The target is a VOC family protein from an Alphaproteobacteria bacterium.

Target sequence: MARIKHIALVTDDPAKTAEFYKQHFGLTELYRRPTDTGEKGVWLSDGYIYFAILKYGTGDAPKLGPGQTSDLRGIHHIGFQVDDIQETAAALEAAGVQPAPMDRSRPREVRPMGPPSEAVNLKYLGPDAVHFDVRQRGWDEAIELGMDRYELTPANEKAAE

Starting nanobody binder, numbered sequentially along the chain: EVQLVESGGGLVQPGGSLTLSCAASGFTVDDYASAWYRQAPGKKRELVAGITQSGDTNYMDSVKGRFTISRDNAKNSVYLQMNSLRAEDTAVYYCATVFITGDNPYKVWGQGTLVTVSS

Computed backbone of the complex, before any changes:
Amino acid sequence: MARIKHIALVTDDPAKTAEFYKQHFGLTELYRRPTDTGEKGVWLSDGYIYFAILKYGTGDAPKLGPGQTSDLRGIHHIGFQVDDIQETAAALEAAGVQPAPMDRSRPREVRPMGPPSEAVNLKYLGPDAVHFDVRQRGWDEAIELGMDRYELTPANEKAAE
Amino acid sequence: EVQLVESGGGLVQPGGSLTLSCAASGFTVDDYASAWYRQAPGKKRELVAGITQSGDTNYMDSVKGRFTISRDNAKNSVYLQMNSLRAEDTAVYYCATVFITGDNPYKVWGQGTLVTVSS
């Protein structure tokens, strides 16, 4: 069975938006990526979901699907963790599911040298042009590292010196 | 090209110390979360210690107080200081870093360094 593990939300102000969810729902911040003018993204988790809070600009046009514009706000995509990404991709392709635009900057250099599961994030268009990601691994590992999952208590957060 | 290379493993007596190093190339280590994992023969790979982008650290229970993860931006490296070593710490130790490209994480592994704790 596949698991829903990822949600990406697009907003004008990732830092302000992330603070809303942290303050009201106690989500843990995993990572943030600054820019000269603020935050490009903030990544949160509840321990299950890898929640990306992103700012899209003009350079993000390749990430827009049919009917979307650069002023997109709200949920951009969801991610499914699967047991076998090659088998899932073959089944989606055989069903005529359309690939979505992809960021090609890094994952492909790793794929030829090892298994695709951690280096590969496939992107598709679902019904109504909703983007979705397919991955075998990566989201749980990022949550684990970012949340210090072995010891998620105040005392454990202070153990490192 | 993104690469992690571990070093510093070896044979040590119980109660001894070792420092593992993980040299990174192709990226800046303090921009991302990094961790040390270990895998003993016949066992699953387990998270030993992690350091977040903000510098917060965490440890598995059995190594807390004995191991310290750190990073050095000037040397672009992650370290694991291992003190009071025990036979149960014998394993291959792996460095890993989680990148964010676009909105998705990608993990890169080193090839590992062997630590043997034996009298």

All structures and binding effects described here come from computation rather than measurement.

## Trial 1

Does N104D+P105E raise, lower or preserve binding to the target? It is predicted to lower it, so the starting design remains the current lead. In the binder's CDR3 loop, Asn104 hydrogen-bonds to target His6, Asp133 and Trp139, while Pro105 nestles against target Tyr50, Trp139 and Ala142. The variant has no reliable pose. Acids may be unwelcome beside Asp133 and on that nonpolar patch, but the two effects cannot be separated.

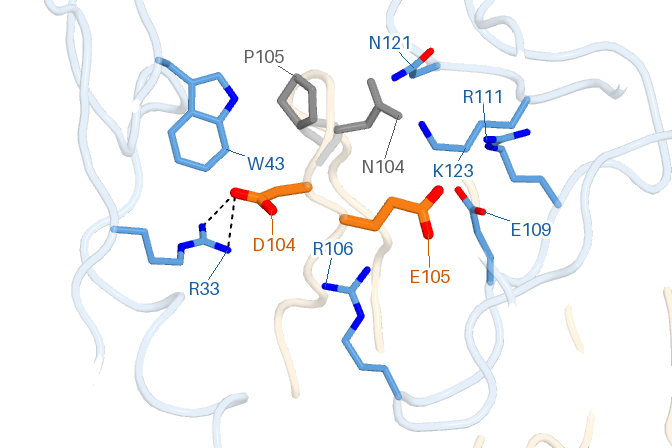
N104D+P105E, with old side chains in gray, new ones in orange and target residues, including Trp43, Asn121 and Lys123, in blue. Dashes in these pictures mark polar contacts in a single prediction; the text counts only contacts that most of the models share.

## Trial 2

Does the D56M+Y59R variant bind more tightly than the current lead? Yes, it is predicted to, and both CDR2 substitutions are carried forward. Binder Asp56 only grazes target Asp148, whereas Met56 lies against target Leu152, Thr153 and Pro154. Binder Tyr59 skims target Tyr150, whereas Arg59 hydrogen-bonds to target Thr153. The pose shifts, and binder Leu47 loses its backbone hydrogen bond to Tyr150. Either substitution could supply the gain.

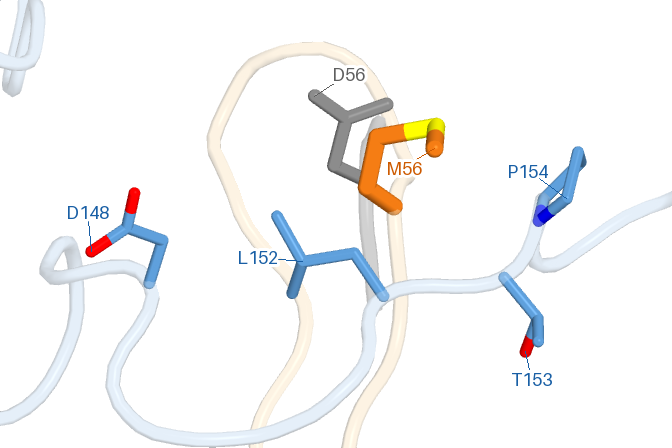
D56M with target Asp148, Leu152, Thr153 and Pro154.

## Trial 3

Would T57W+P105T compromise the binder's hold? Yes, the predicted hold is far weaker. Thr57 in CDR2 hydrogen-bonds to target Thr153 through both backbone and side chain, and tryptophan replaces its hydroxyl with a bulky ring system. P105T removes the rigid ring that rests on the target's aromatic patch. Either could explain why the variant cannot be placed with confidence.

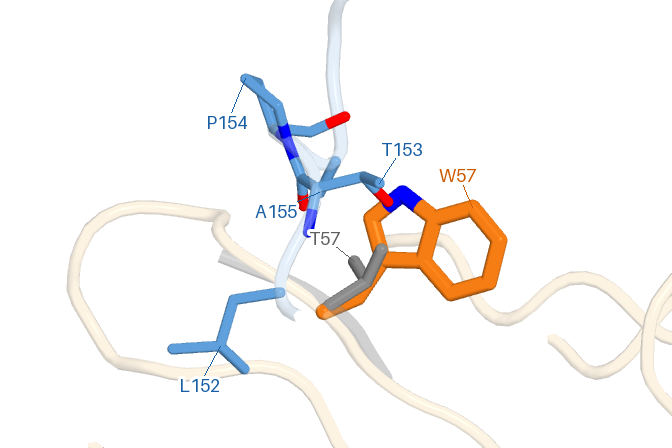
T57W laid onto the current lead's pose, with target Leu152, Thr153, Pro154 and Ala155.

## Trial 4

What does D103L+P105A do to binding? It lowers predicted binding sharply. Asp103 in CDR3 hydrogen-bonds to His6 and His77 on the target's strands, which a leucine side chain cannot do. Alanine at binder position 105 offers less surface and less rigidity than proline. No dependable pose emerges, and the loss cannot be divided between them.

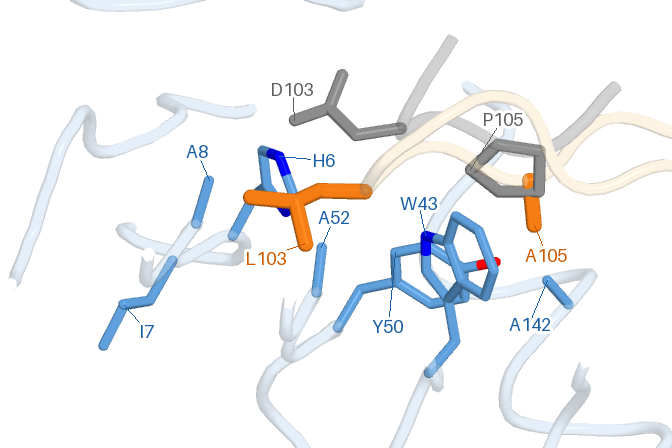
D103L+P105A laid onto the current lead's pose, with target His6, Trp43, Tyr50 and Ala142.

## Trial 5

Does the I51W+D103N variant bind more tightly than the current lead? No; computed binding is far weaker, and the pose is uncertain. Binder Ile51 in CDR2 hardly reaches target Ala155. Asparagine keeps the shape of binder Asp103 but removes its charge, which may matter beside the target histidines. The bulky tryptophan could also be disturbing CDR2.

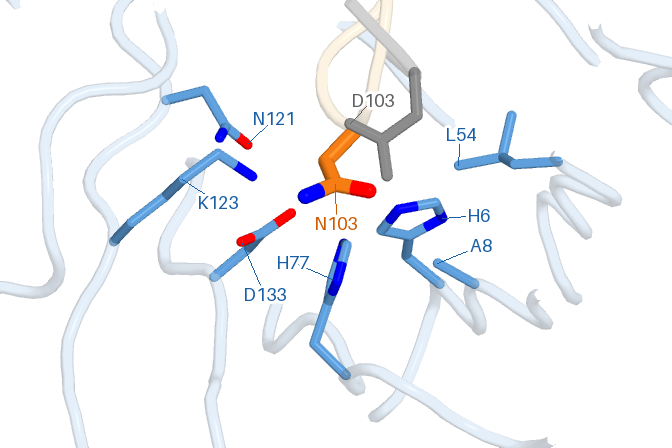
D103N laid onto the current lead's pose, with target His6, His77, Lys123 and Asp133.

## Trial 6

Would G55S+N58G loosen the binder's hold? Yes, a weaker hold is expected. In CDR2, Gly55 makes a backbone-to-backbone hydrogen bond with target Ala155, and Asn58 leans on target Tyr150. Serine may restrict a backbone shape that glycine allows, while N58G deletes a contacting side chain. Without a trustworthy pose, both explanations are tentative.

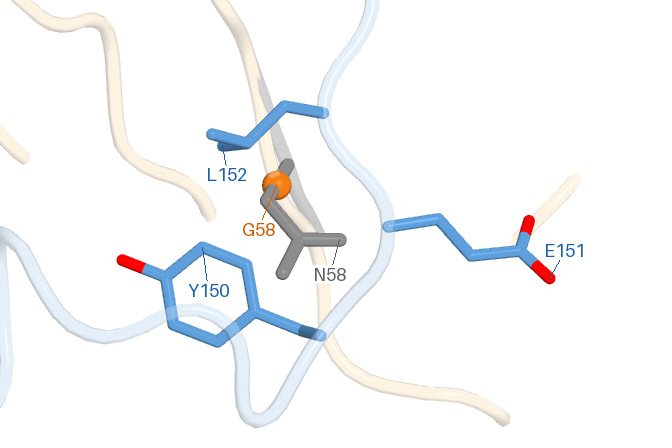
N58G laid onto the current lead's pose, with target Tyr150, Glu151 and Leu152.

## Trial 7

Does G55S+G102D raise, lower or preserve binding? It is predicted to lower it greatly, leaving no clear pose. Binder Gly102 in CDR3 lightly touches the target's Trp43, Asp103, Ser105 and Arg106. An aspartate there might crowd the loop or repel the target's Asp103, although G55S may again unsettle the backbone bond to target Ala155.

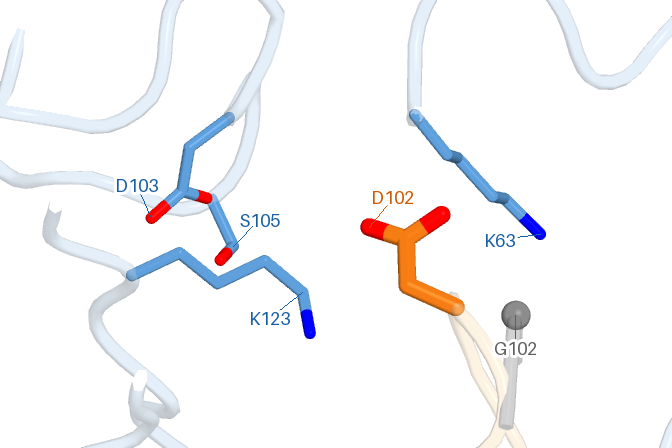
G102D with target Lys63, Asp103, Ser105 and Lys123.

## Trial 8

Does the T52L variant bind more tightly than the current lead? Yes, predicted binding is far tighter, and the substitution is kept. Thr52 in CDR2 only brushes Leu145 on a target helix, while Leu52 settles against target Leu145 and Leu152. The longer, nonpolar side chain probably covers this greasy surface better.

Elsewhere, binder Tyr37 gains a hydrogen bond to target Glu144, binder Gly102 gains a backbone hydrogen bond to target Arg33, and binder Asp103 now presses on target Trp43. Binder Val98 and Thr101 lose their packing against target Leu145 and Arg106, respectively.

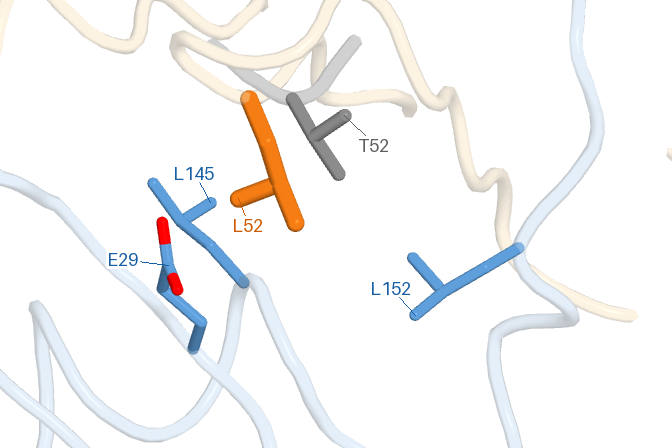
T52L with target Glu29, Leu145 and Leu152.

## Trial 9

Would N58K compromise the hold on the target? Yes, the modelled hold weakens severely. In the current lead, Asn58 hydrogen-bonds to the backbone of target Leu145 and sits against target Tyr150 and Leu152. The long, charged lysine probably cannot reproduce that close polar fit, and the variant finds no convincing pose.

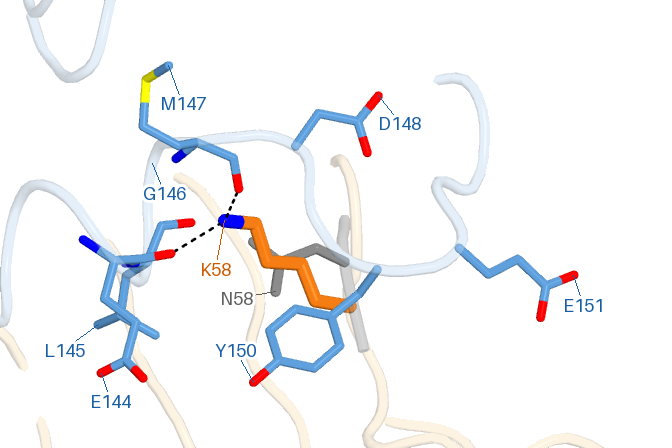
N58K with target Glu144, Leu145, Gly146 and Tyr150.

## Trial 10

How does R59Y+D103E affect binding? It lowers computed binding steeply, and the pose is unresolved. Binder Arg59 by now only skirts the target around Tyr150 and Thr153, so it has little contact to lose. Glutamate keeps the charge of binder Asp103 but is one carbon longer, which may spoil the hydrogen bonds to target His6 and His77. This pair alone does not establish that.

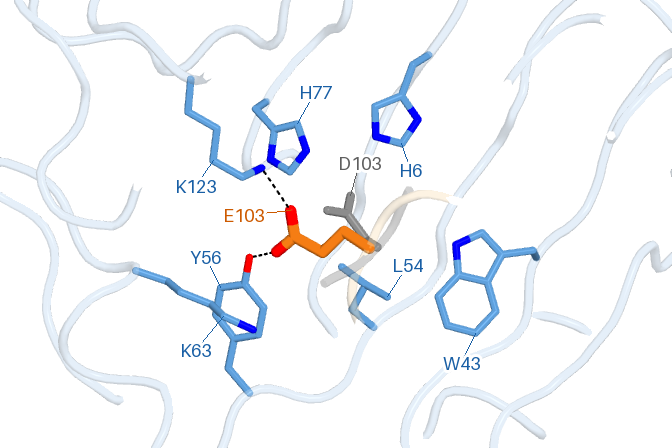
D103E with target His6, Trp43, Leu54, His77 and Lys123.

## Trial 11

Is the A33Y+P105L variant a tighter binder than the current lead? No; it is predicted to be much weaker, with no reliable pose. Ala33 in CDR1 just reaches target Leu145, and tyrosine may be too large there. Leucine keeps binder position 105 nonpolar but lacks the compact ring that meets target Tyr50 and Trp139. Either substitution could be responsible.

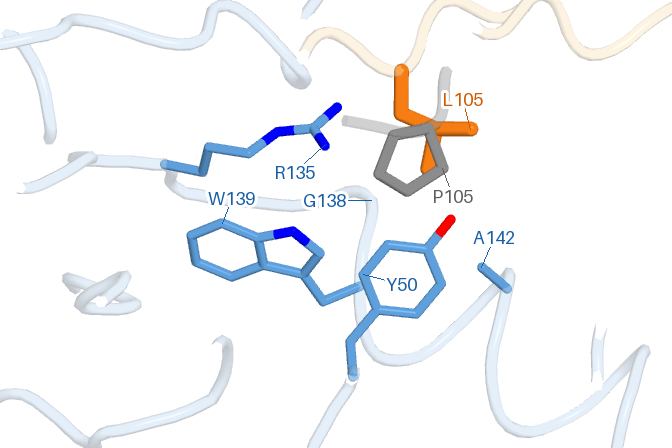
P105L with target Tyr50, Arg135, Trp139 and Ala142.

## Trial 12

Would R59Y+T101E compromise the binder's hold? Unlikely; the hold is predicted to tighten, and this variant becomes the current lead. Binder position 59 returns to its starting tyrosine, giving up its glancing contacts. Thr101 in CDR3 has no steady partner, and Glu101 only grazes target Glu109, so these contacts do not explain the gain.

The pose also shifts. Binder Tyr37, Asn58 and Val98 gain packing against target Glu144, Gly146 and Leu145, respectively. Binder Met56 leaves target Leu152 and Thr153, and binder Thr57 loses its backbone pairing with Thr153. Since Tyr59 is tolerated here, D103E is the likelier cause of the loss in trial 10.

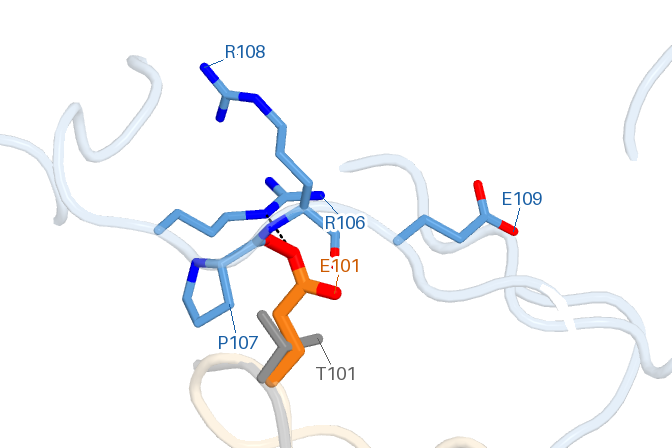
T101E with target Arg106, Pro107, Arg108 and Glu109.

## Trial 13

Does D103I raise, lower or preserve binding? It lowers predicted binding drastically. In the current lead, Asp103 hydrogen-bonds to target His6 and His77 and forms a salt bridge with target Lys123. Isoleucine can do neither, and the binder adopts a different pose in which Ile103 merely brushes target Asp140. This single substitution suggests that the polar network anchors CDR3.

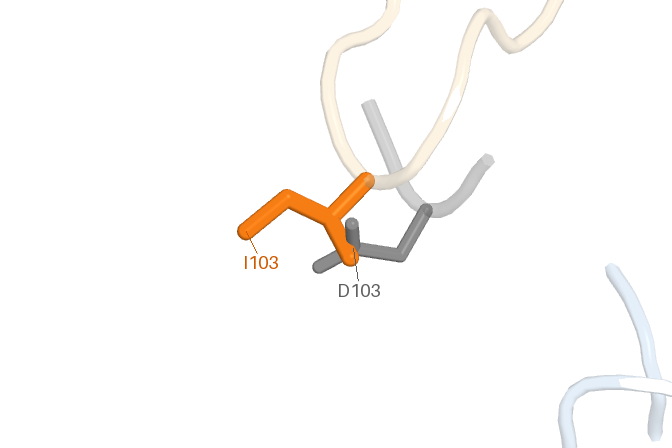
D103I, with the current lead laid onto the variant's pose and no target residue near enough to draw.

## Trial 14

Does the D31Y+E101H variant bind more tightly than the current lead? No; modelled binding is far weaker. Binder position 31 in CDR1 only skims the target's Tyr31 before and after, and binder His101 trades a faint contact with target Glu109 for faint ones with Arg106 and Pro107.

As the pose shifts, binder Asp30 gains a salt bridge to target Arg33 and binder Leu47 meets target Leu152. However, binder Ala35 and Tyr37 lose their contacts with target Leu145 and Glu144. Slipping away from the helix may explain the loss, though neither substitution is isolated.

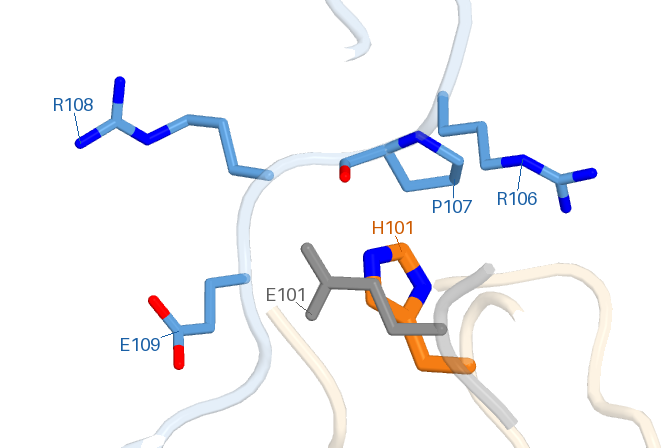
E101H with target Arg106, Pro107, Arg108 and Glu109.

## Trial 15

Would Y32T+M56Q weaken the hold on the target? Yes, it is expected to. Tyr32 in CDR1 rests against target Tyr31, and Met56 in CDR2 against target Gly146. The smaller threonine and the more polar glutamine keep only marginal contact, and binder Asp103 loses its packing against target Trp43. Thinner packing at any of these sites could account for the decline.

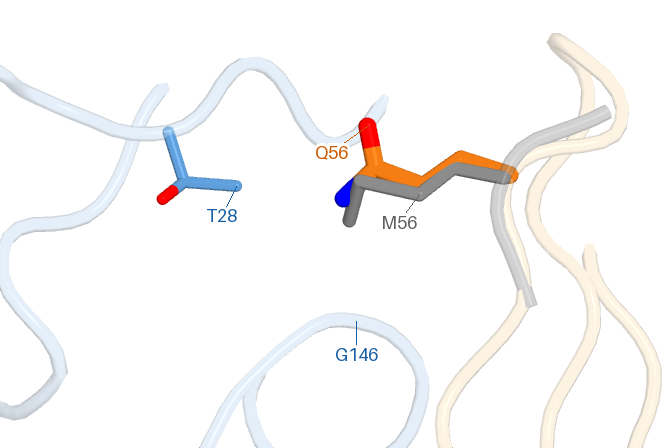
M56Q with target Thr28 and Gly146.

## Trial 16

What does D103L alone do to binding? It lowers predicted binding greatly, and no credible pose remains. Leucine roughly matches the shape of binder Asp103 but cannot bond with target His6, His77 or Lys123. The site therefore appears to need polar chemistry as well as a suitable size.

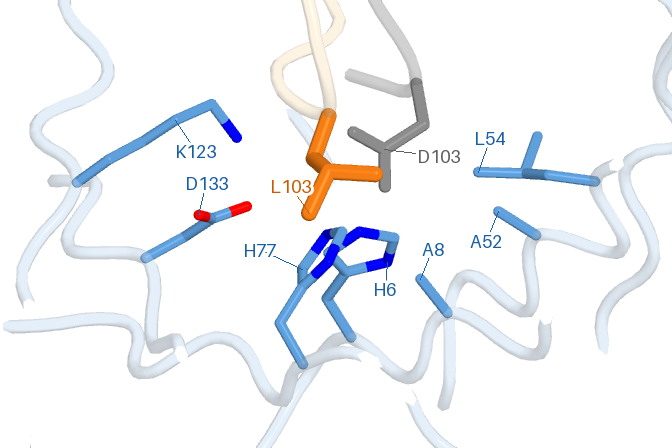
D103L laid onto the current lead's pose, with target His6, His77, Lys123 and Asp133.

## The resulting design

The best variant in the series comes from trial 12. It carries T52L+D56M+T101E, ranks far above the start and has a confidently predicted interface.

Its sequence: EVQLVESGGGLVQPGGSLTLSCAASGFTVDDYASAWYRQAPGKKRELVAGILQSGMTNYMDSVKGRFTISRDNAKNSVYLQMNSLRAEDTAVYYCATVFIEGDNPYKVWGQGTLVTVSS

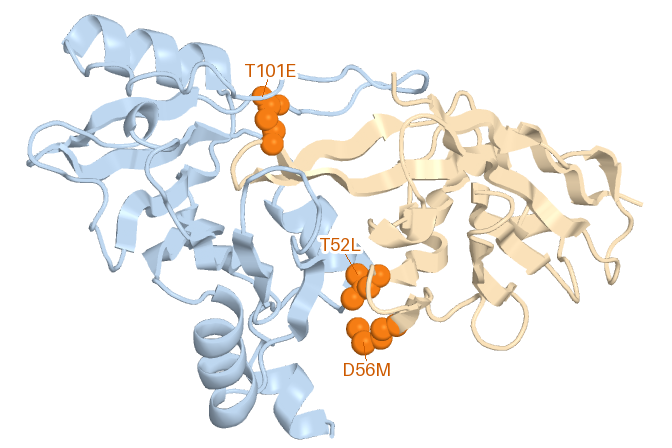
The whole complex, with the target in pale blue, the binder in pale orange and the T52L+D56M+T101E side chains as orange spheres.

## What this target wants

The predictions favor a binder anchored through CDR3. They prefer aspartate at 103 for target His6, His77 and Lys123, despite the like charge of nearby target Asp133. They also favor keeping the neutral, hydrogen-bonding Asn104 and the compact Pro105 beside target Trp139, although that evidence comes from paired substitutions.

Along the target helix at Glu144 to Gly146, the favored binder has a nonpolar leucine at 52 and a short, polar asparagine at 58, supported by Ala35, Tyr37, Met56 and Val98. The binder's aromatic Tyr32 and nonpolar Ile100 cover target Tyr31. Binder Glu101 belongs to the best variant, but its role is unclear.

The clearest things to avoid are isoleucine or leucine at binder position 103 and lysine at 58. With less certainty, the predictions also disfavor lengthening or neutralizing the acid at 103, adding acids at 102 or 104, replacing Pro105, and any substitution that draws the binder away from the helix.